User: The target is a Methylobacterium protein containing a C-type lysozyme inhibitor domain.
Its sequence: MVTRLRIVVLAAGLIPATALAQPQRNTVVFACPGGARLSVEFAVGDFTQPAVVHPPSGPAVSLKPQPAADGFRYGDGTRELRGRGNDVTWSDGAAPPLACTSGRR
The starting nanobody: QVQLVESGGGLVQAGGSLRLSCTASGRTSSIKAMAWFRQAPGKEREFLATVSWNSGSAYYMDSVKGRFTISRDKGKNTVYLQMDSLKPEDTAVYYCTAKVDYFESWDYWGQGTQVTVSS

Predicted complex (target, then binder):
Amino acid sequence: MVTRLRIVVLAAGLIPATALAQPQRNTVVFACPGGARLSVEFAVGDFTQPAVVHPPSGPAVSLKPQPAADGFRYGDGTRELRGRGNDVTWSDGAAPPLACTSGRR
Amino acid sequence: QVQLVESGGGLVQAGGSLRLSCTASGRTSSIKAMAWFRQAPGKEREFLATVSWNSGSAYYMDSVKGRFTISRDKGKNTVYLQMDSLKPEDTAVYYCTAKVDYFESWDYWGQGTQVTVSS
Repeated sequence: MVTRLRIVVLAAGLIPATALAQPQRNTVVFACPGGARLSVEFAVGDFTQPAVVHPPSGPAVSLKPQPAADGFRYGDGTRELRGRGNDVTWSDGAAPPLACTSGRR
Repeated sequence: QVQLVESGGGLVQAGGSLRLSCTASGRTSSIKAMAWFRQAPGKEREFLATVSWNSGSAYYMDSVKGRFTISRDKGKNTVYLQMDSLKPEDTAVYYCTAKVDYFESWDYWGQGTQVTVSS
């Protein structure tokens, strides 16, 4: 009955090894309007490191973290990735921002 | 749940220094980052500096860069703000905050500690 309650502890016996063994970087793919996609590499565990944004068109860009009272923000003064949870807004300074979303982080 | 308590605020003359402390309790193992904000009367709350909990790397707003230093002591569950070369415009309530998810809002906030810099 409650036998399975303790199996999770046994599987993680020493330590949450997945937390320690996780890569320093995660890539998250966001779906954008018009079937476009935005891919972002985040530095998991150290938000003071840049994020690398692969926009729907054009070259990848490395953006430094920026102040945000809510969620997260990366930018270089012209380009900006801003978001919260699974939602981001991408701006390249020339076109209206794209509102994109991910089902996973 | 994470609870945060600030201390170290007070009255100081311009050019002086203060060191603020903020101690976390509760589920502190979930903390990813801690930060300092301030709010002066009649102004919006201003982000100042943040530190990554695991690496200790820090980021500063230009308005305080070179004058303020954020640091943390994981063993004491404490973040610090060393404030040097203080100016009257630094007068504000200073708030400590913590984040348990990089992608979300700052989740937990202290009650604030008053810093007053007289000319």
Where is the site?

Model: It spans target strand residues V28, F42, A43, P65, F72, Y74 and R84, and loop residues 44–48, 67–71 and G85. Numbering runs sequentially along each chain, without an antibody scheme. All structures and outcomes here are unverified model predictions, not measurements.

User: What about Y to F at position 102 and W to Y at 106, in the nanobody's CDR3?

Model: The start has no reliable placement, so the old contacts are unknown. The variant ranks better and becomes the baseline. F102 nestles against target F42, V44, F47, F72 and Y74, and Y106 against target A69. Dropping a hydroxyl may suit that hydrophobic patch, but neither change is isolated.

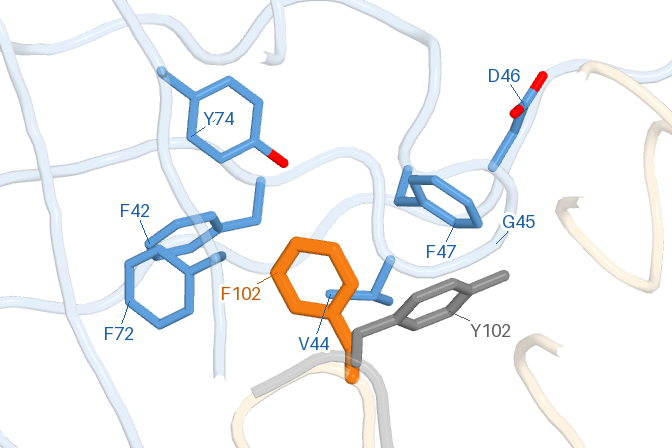
Y to F at 102 near target F42, V44, F47, F72 and Y74, with the old side chain gray, the new orange and the target blue. These views use one predicted model apiece and draw its polar contacts as dashes; the description keeps to bonds found in a majority of the models.

User: S to P at 52, in CDR2, and F to L at 103?

Model: S52 touches target F47. F103 lies against target F42, V44 and F72, with a backbone hydrogen bond to G85. The pair ranks far worse, and the placement becomes uncertain. Proline may strain CDR2, while leucine offers less surface.

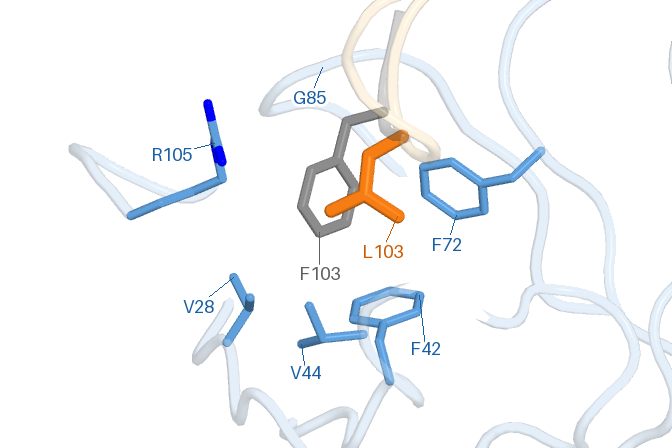
F to L at 103, with target F42, V44, F72 and G85.

User: Y to N at 106?

Model: Y106 rests on target A69. Predicted affinity decreases sharply, with no dependable docking. A small polar amide probably covers alanine's methyl group poorly.

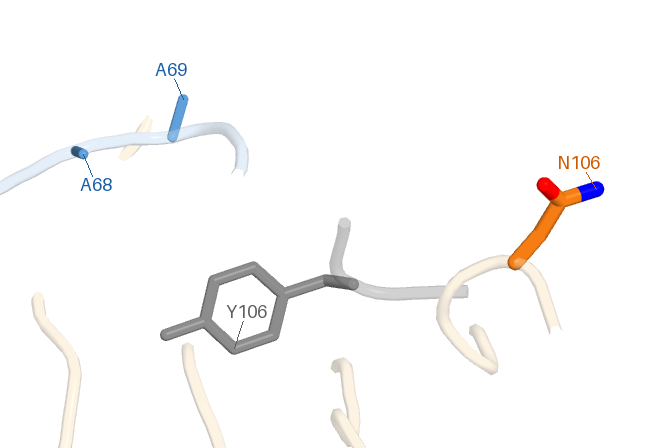
Y to N at 106, overlaid on the baseline pose, beside target A68 and A69.

User: V to T at 100 and F to P at 102?

Model: V100 has no lasting contact, while F102 sits in the hydrophobic patch. The ranking is about level, and the baseline stays. T100 makes no steady contact either, P102 reaches only target F47, and binder S55 loses its hydrogen bond to target D46. The contacts don't explain why these losses cost so little.

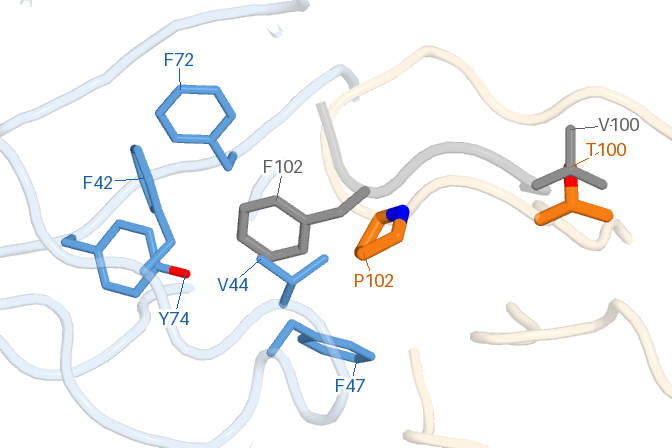
F to P at 102 and V to T at 100, with target F42, V44, F47, F72 and Y74.

User: S to R at 52 and F to S at 103?

Model: The old residues meet target F47 and the F42, V44, F72 cluster, respectively. The variant is far inferior by the score and lacks a clear placement. Arginine may crowd the interface, or serine may leave the cluster uncovered.

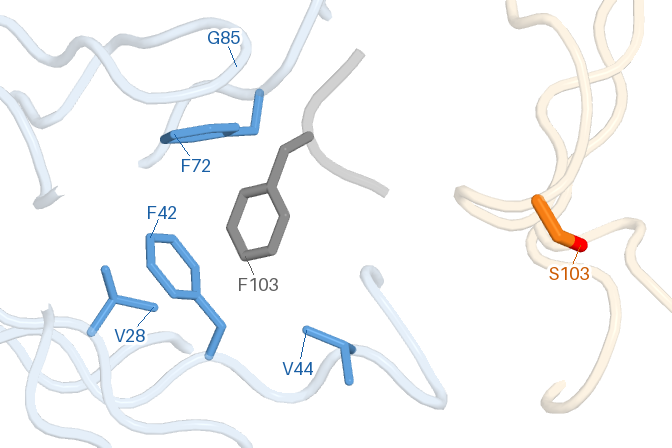
F to S at 103, overlaid on the baseline pose, near target F42, V44 and F72.

User: F to Y at 103 and S to A at 105?

Model: F103 occupies that cluster, and S105 hydrogen-bonds to target D70 and R84. This is computed to be strongly unfavorable, leaving the pose in doubt. Either a hydroxyl added among hydrophobic residues or one removed from polar partners could be responsible.

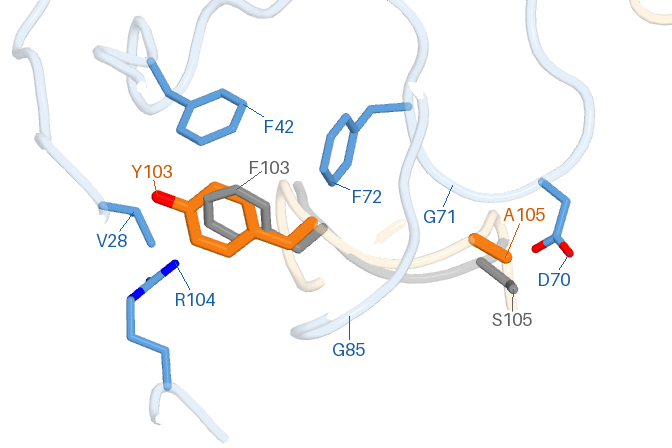
F to Y at 103 and S to A at 105, with target F42, D70 and F72.

User: E to P at 104?

Model: E104 forms a salt bridge with target R84 and a backbone hydrogen bond with target G71. Proline is predicted to destabilize the complex greatly, and no trustworthy pose emerges. Lacking both the charge and a backbone NH, it plausibly disrupts both links.

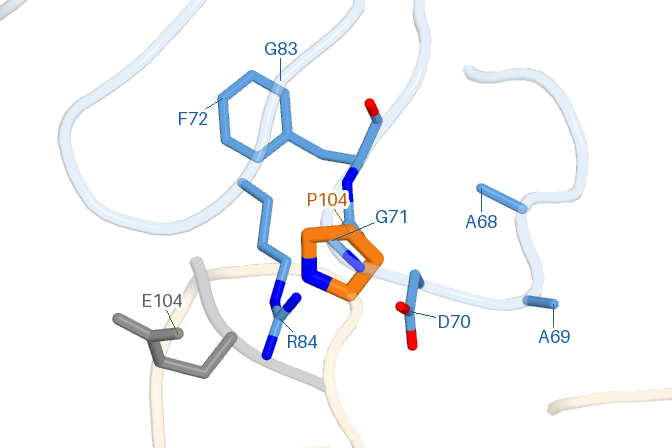
E to P at 104, overlaid on the baseline pose, near target G71 and R84.

User: S to T at 55 and Y to H at 106?

Model: S55 hydrogen-bonds to target D46, and Y106 covers target A69. The variant ranks much worse, with its position unresolved. Threonine's methyl might hinder the bond, or histidine might be too small and polar.

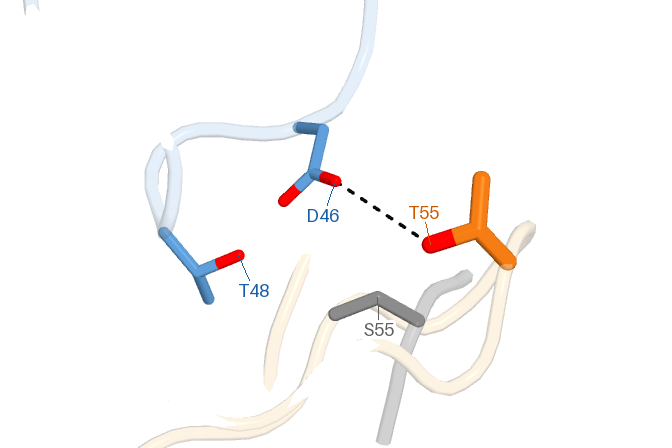
S to T at 55, beside target D46 and T48.

User: Y to G at 106?

Model: This removes the ring lying on target A69. Predicted affinity decreases steeply, and the docking turns unreliable. As with asparagine, lost packing is a likely cause.

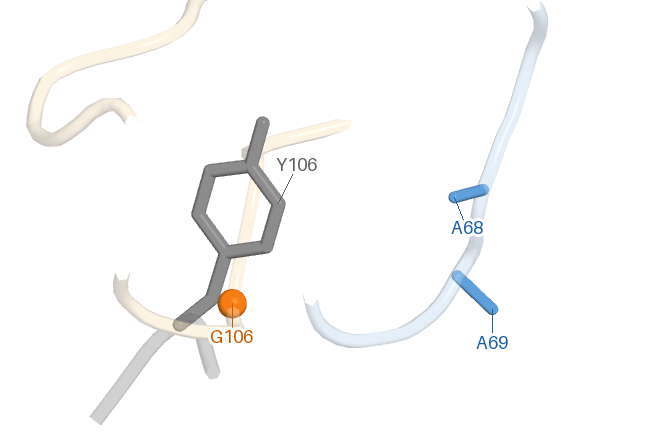
Y to G at 106, beside target A68 and A69.

User: F to L at 103 alone?

Model: F103 contacts target F42, V44 and F72. Leucine ranks worse, without a settled pose. Hydrophobicity alone seems insufficient, so the ring's size and flatness probably matter.

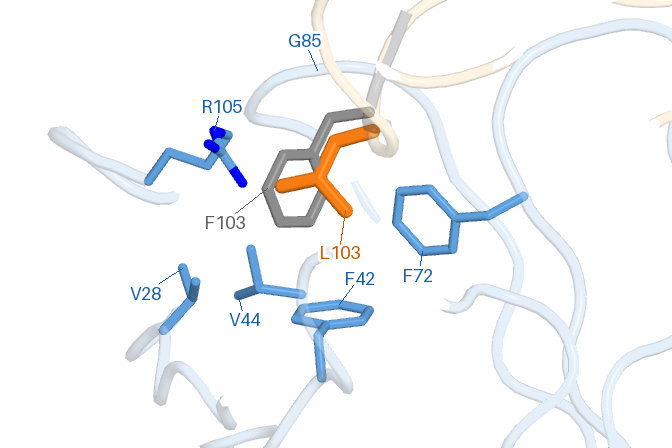
F to L at 103, with target V28, F42, V44 and F72.

User: E to G at 104?

Model: E104 links to target R84 and G71. The change is computed to be unfavorable, and the placement is doubtful. Glycine cannot make the salt bridge and may loosen the loop.

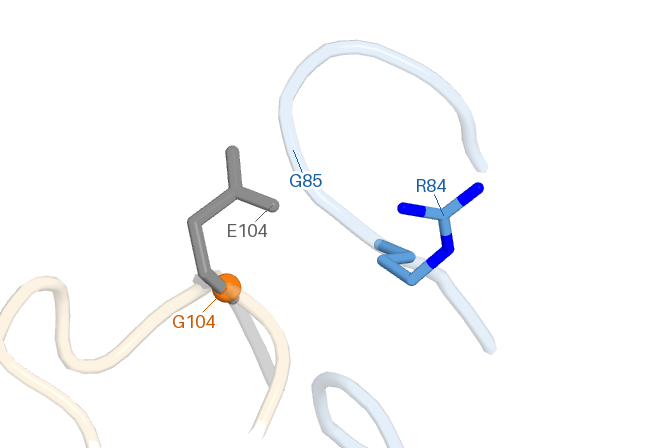
E to G at 104, near target R84 and G85.

User: That change together with F to Y at 102?

Model: F102 lies in the hydrophobic patch, and E104 pairs with target R84. This variant ranks far worse, with no convincing pose. The drop exceeds that for glycine alone, suggesting that a hydroxyl fits the patch poorly.

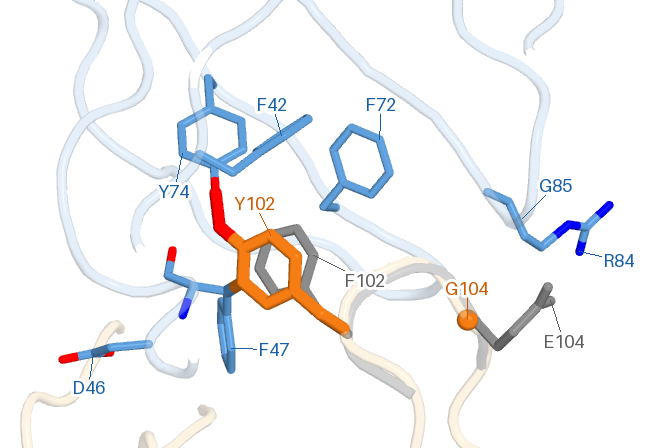
F to Y at 102 and E to G at 104, with target F42, F47, F72 and R84.

User: K to N at 32, in CDR1?

Model: K32 has no consistent target contact. Predicted affinity increases greatly, making this the baseline. N32 hydrogen-bonds to the backbone of target V44, and binder F103 gains contact with target V28 and R105, though binder K99 loses its bond to target G71. The short amide probably anchors CDR1 where a flexible lysine does not.

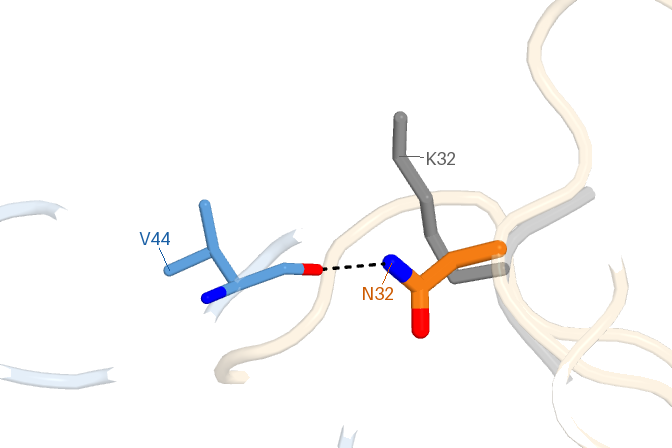
K to N at 32, beside target V44.

User: F to I at 102 and E to D at 104?

Model: In this baseline, F102 touches target F42, V44, F47 and F72, and E104 forms salt bridges with target R84 and R105. The variant is inferior by the score. I102 misses F72, and D104 has a backbone bond to target G71 but neither bridge. Binder K99 regains its bond, while F103 loses its added contacts. Aspartate may be too short, though either change could contribute.

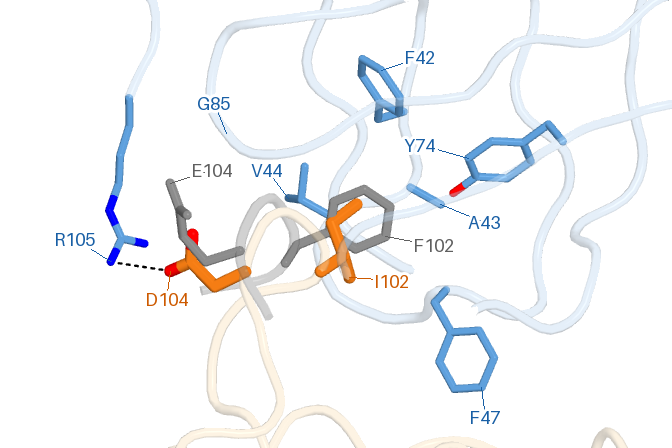
F to I at 102 and E to D at 104, with target F42, V44, F47 and R105.

User: T to V at 50 and S to N at 105?

Model: T50 leans on target F47, and S105 hydrogen-bonds to target D70. Together the changes are predicted to destabilize the complex severely, and the pose is unclear. Asparagine may be too bulky, or threonine's hydroxyl may matter.

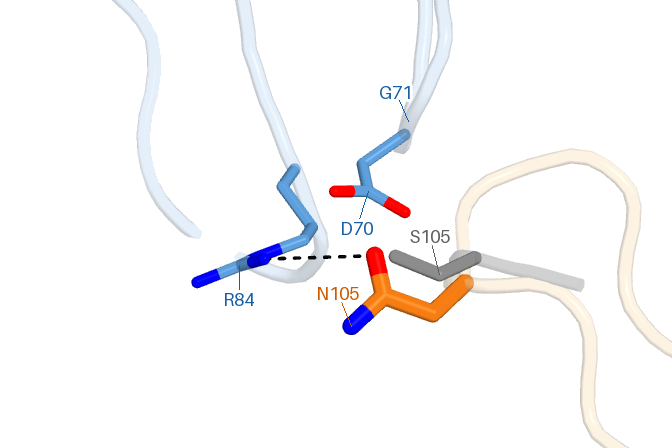
S to N at 105, near target D70, G71 and R84.

User: V to G at 51 and N to S at 54?

Model: V51 only grazes target F47, as N54 does target G45. The variant is superior by the score and becomes the baseline. G51 still just brushes F47, but S54 hydrogen-bonds to G45's backbone. Binder F102 regains target Y74 and E104 its bond to target G71, while packing against target D46 and G85 lessens. Serine may fit the loop more closely, though glycine's share is unknown.

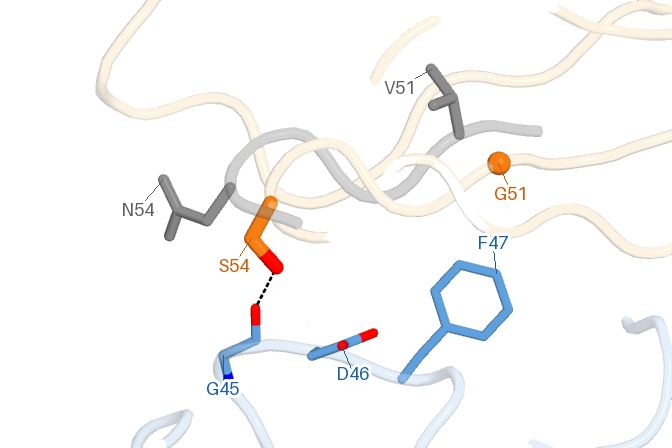
N to S at 54 and V to G at 51, with target G45, D46 and F47.

User: T to A at 50 and Y to D at 106?

Model: T50 touches target F47, and Y106 target A69. The pair ranks far worse and has no secure placement. Both changes shed packing surface, and aspartate may also repel target D70.

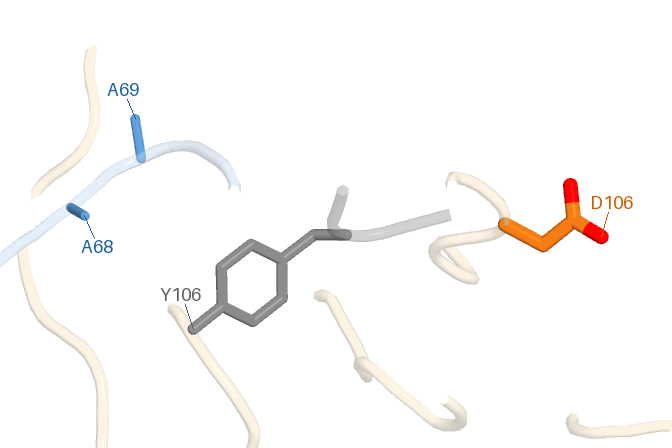
Y to D at 106, overlaid on the baseline pose, beside target A68 and A69.

User: Y to R at 59, in CDR2?

Model: Y59 lies against target F47, T48, P65 and P67. Arginine is computed to be favorable and is kept. It retains contact with T48 and P67 and hydrogen-bonds to T48's backbone, which probably outweighs the lost packing.

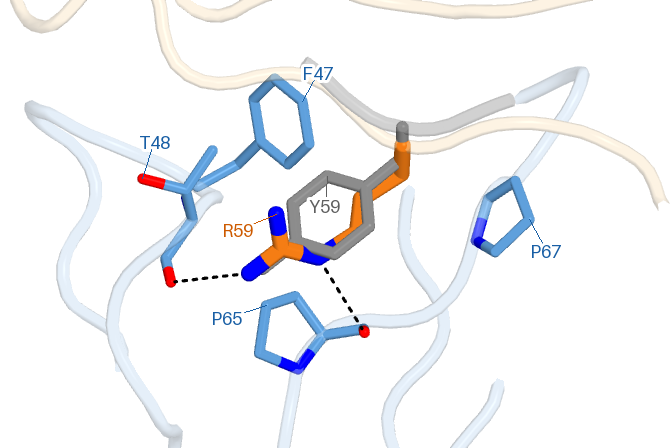
Y to R at 59, with target F47, T48, P65 and P67.

User: Which design is best overall?

Model: This latest one, which carries N32, G51, S54, R59, F102 and Y106. It ranks far better than the start and has a confidently predicted interface.
Its sequence: QVQLVESGGGLVQAGGSLRLSCTASGRTSSINAMAWFRQAPGKEREFLATGSWSSGSARYMDSVKGRFTISRDKGKNTVYLQMDSLKPEDTAVYYCTAKVDFFESYDYWGQGTQVTVSS

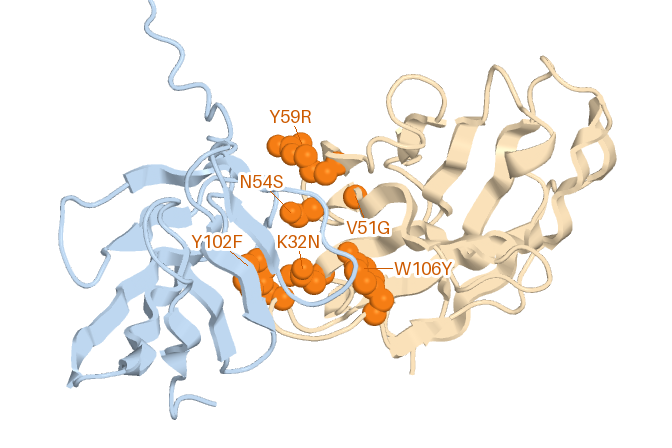
The final complex, with the target pale blue, the binder pale orange and changed side chains as orange spheres.

User: What does this target want from a binder?

Model: The predictions favor phenylalanine at binder position 103, against target V28, F42, V44 and F72. Phenylalanine also suits 102, although a proline variant ranks about level. Beside them, glutamate at 104 pairs with target R84, serine at 105 bonds to target D70, and tyrosine at 106 covers target A69.

Along the target's 44–48 loop, they favor hydrogen-bonding side chains: binder N32, S54 and R59 reach the backbone, while S52 and S55 engage target D46.

They disfavor leucine at 103, glycine or proline at 104, and asparagine or glycine at 106. Substitutions at 50, 52, 55 and 105 also rank poorly, but only in pairs, so those preferences are less certain.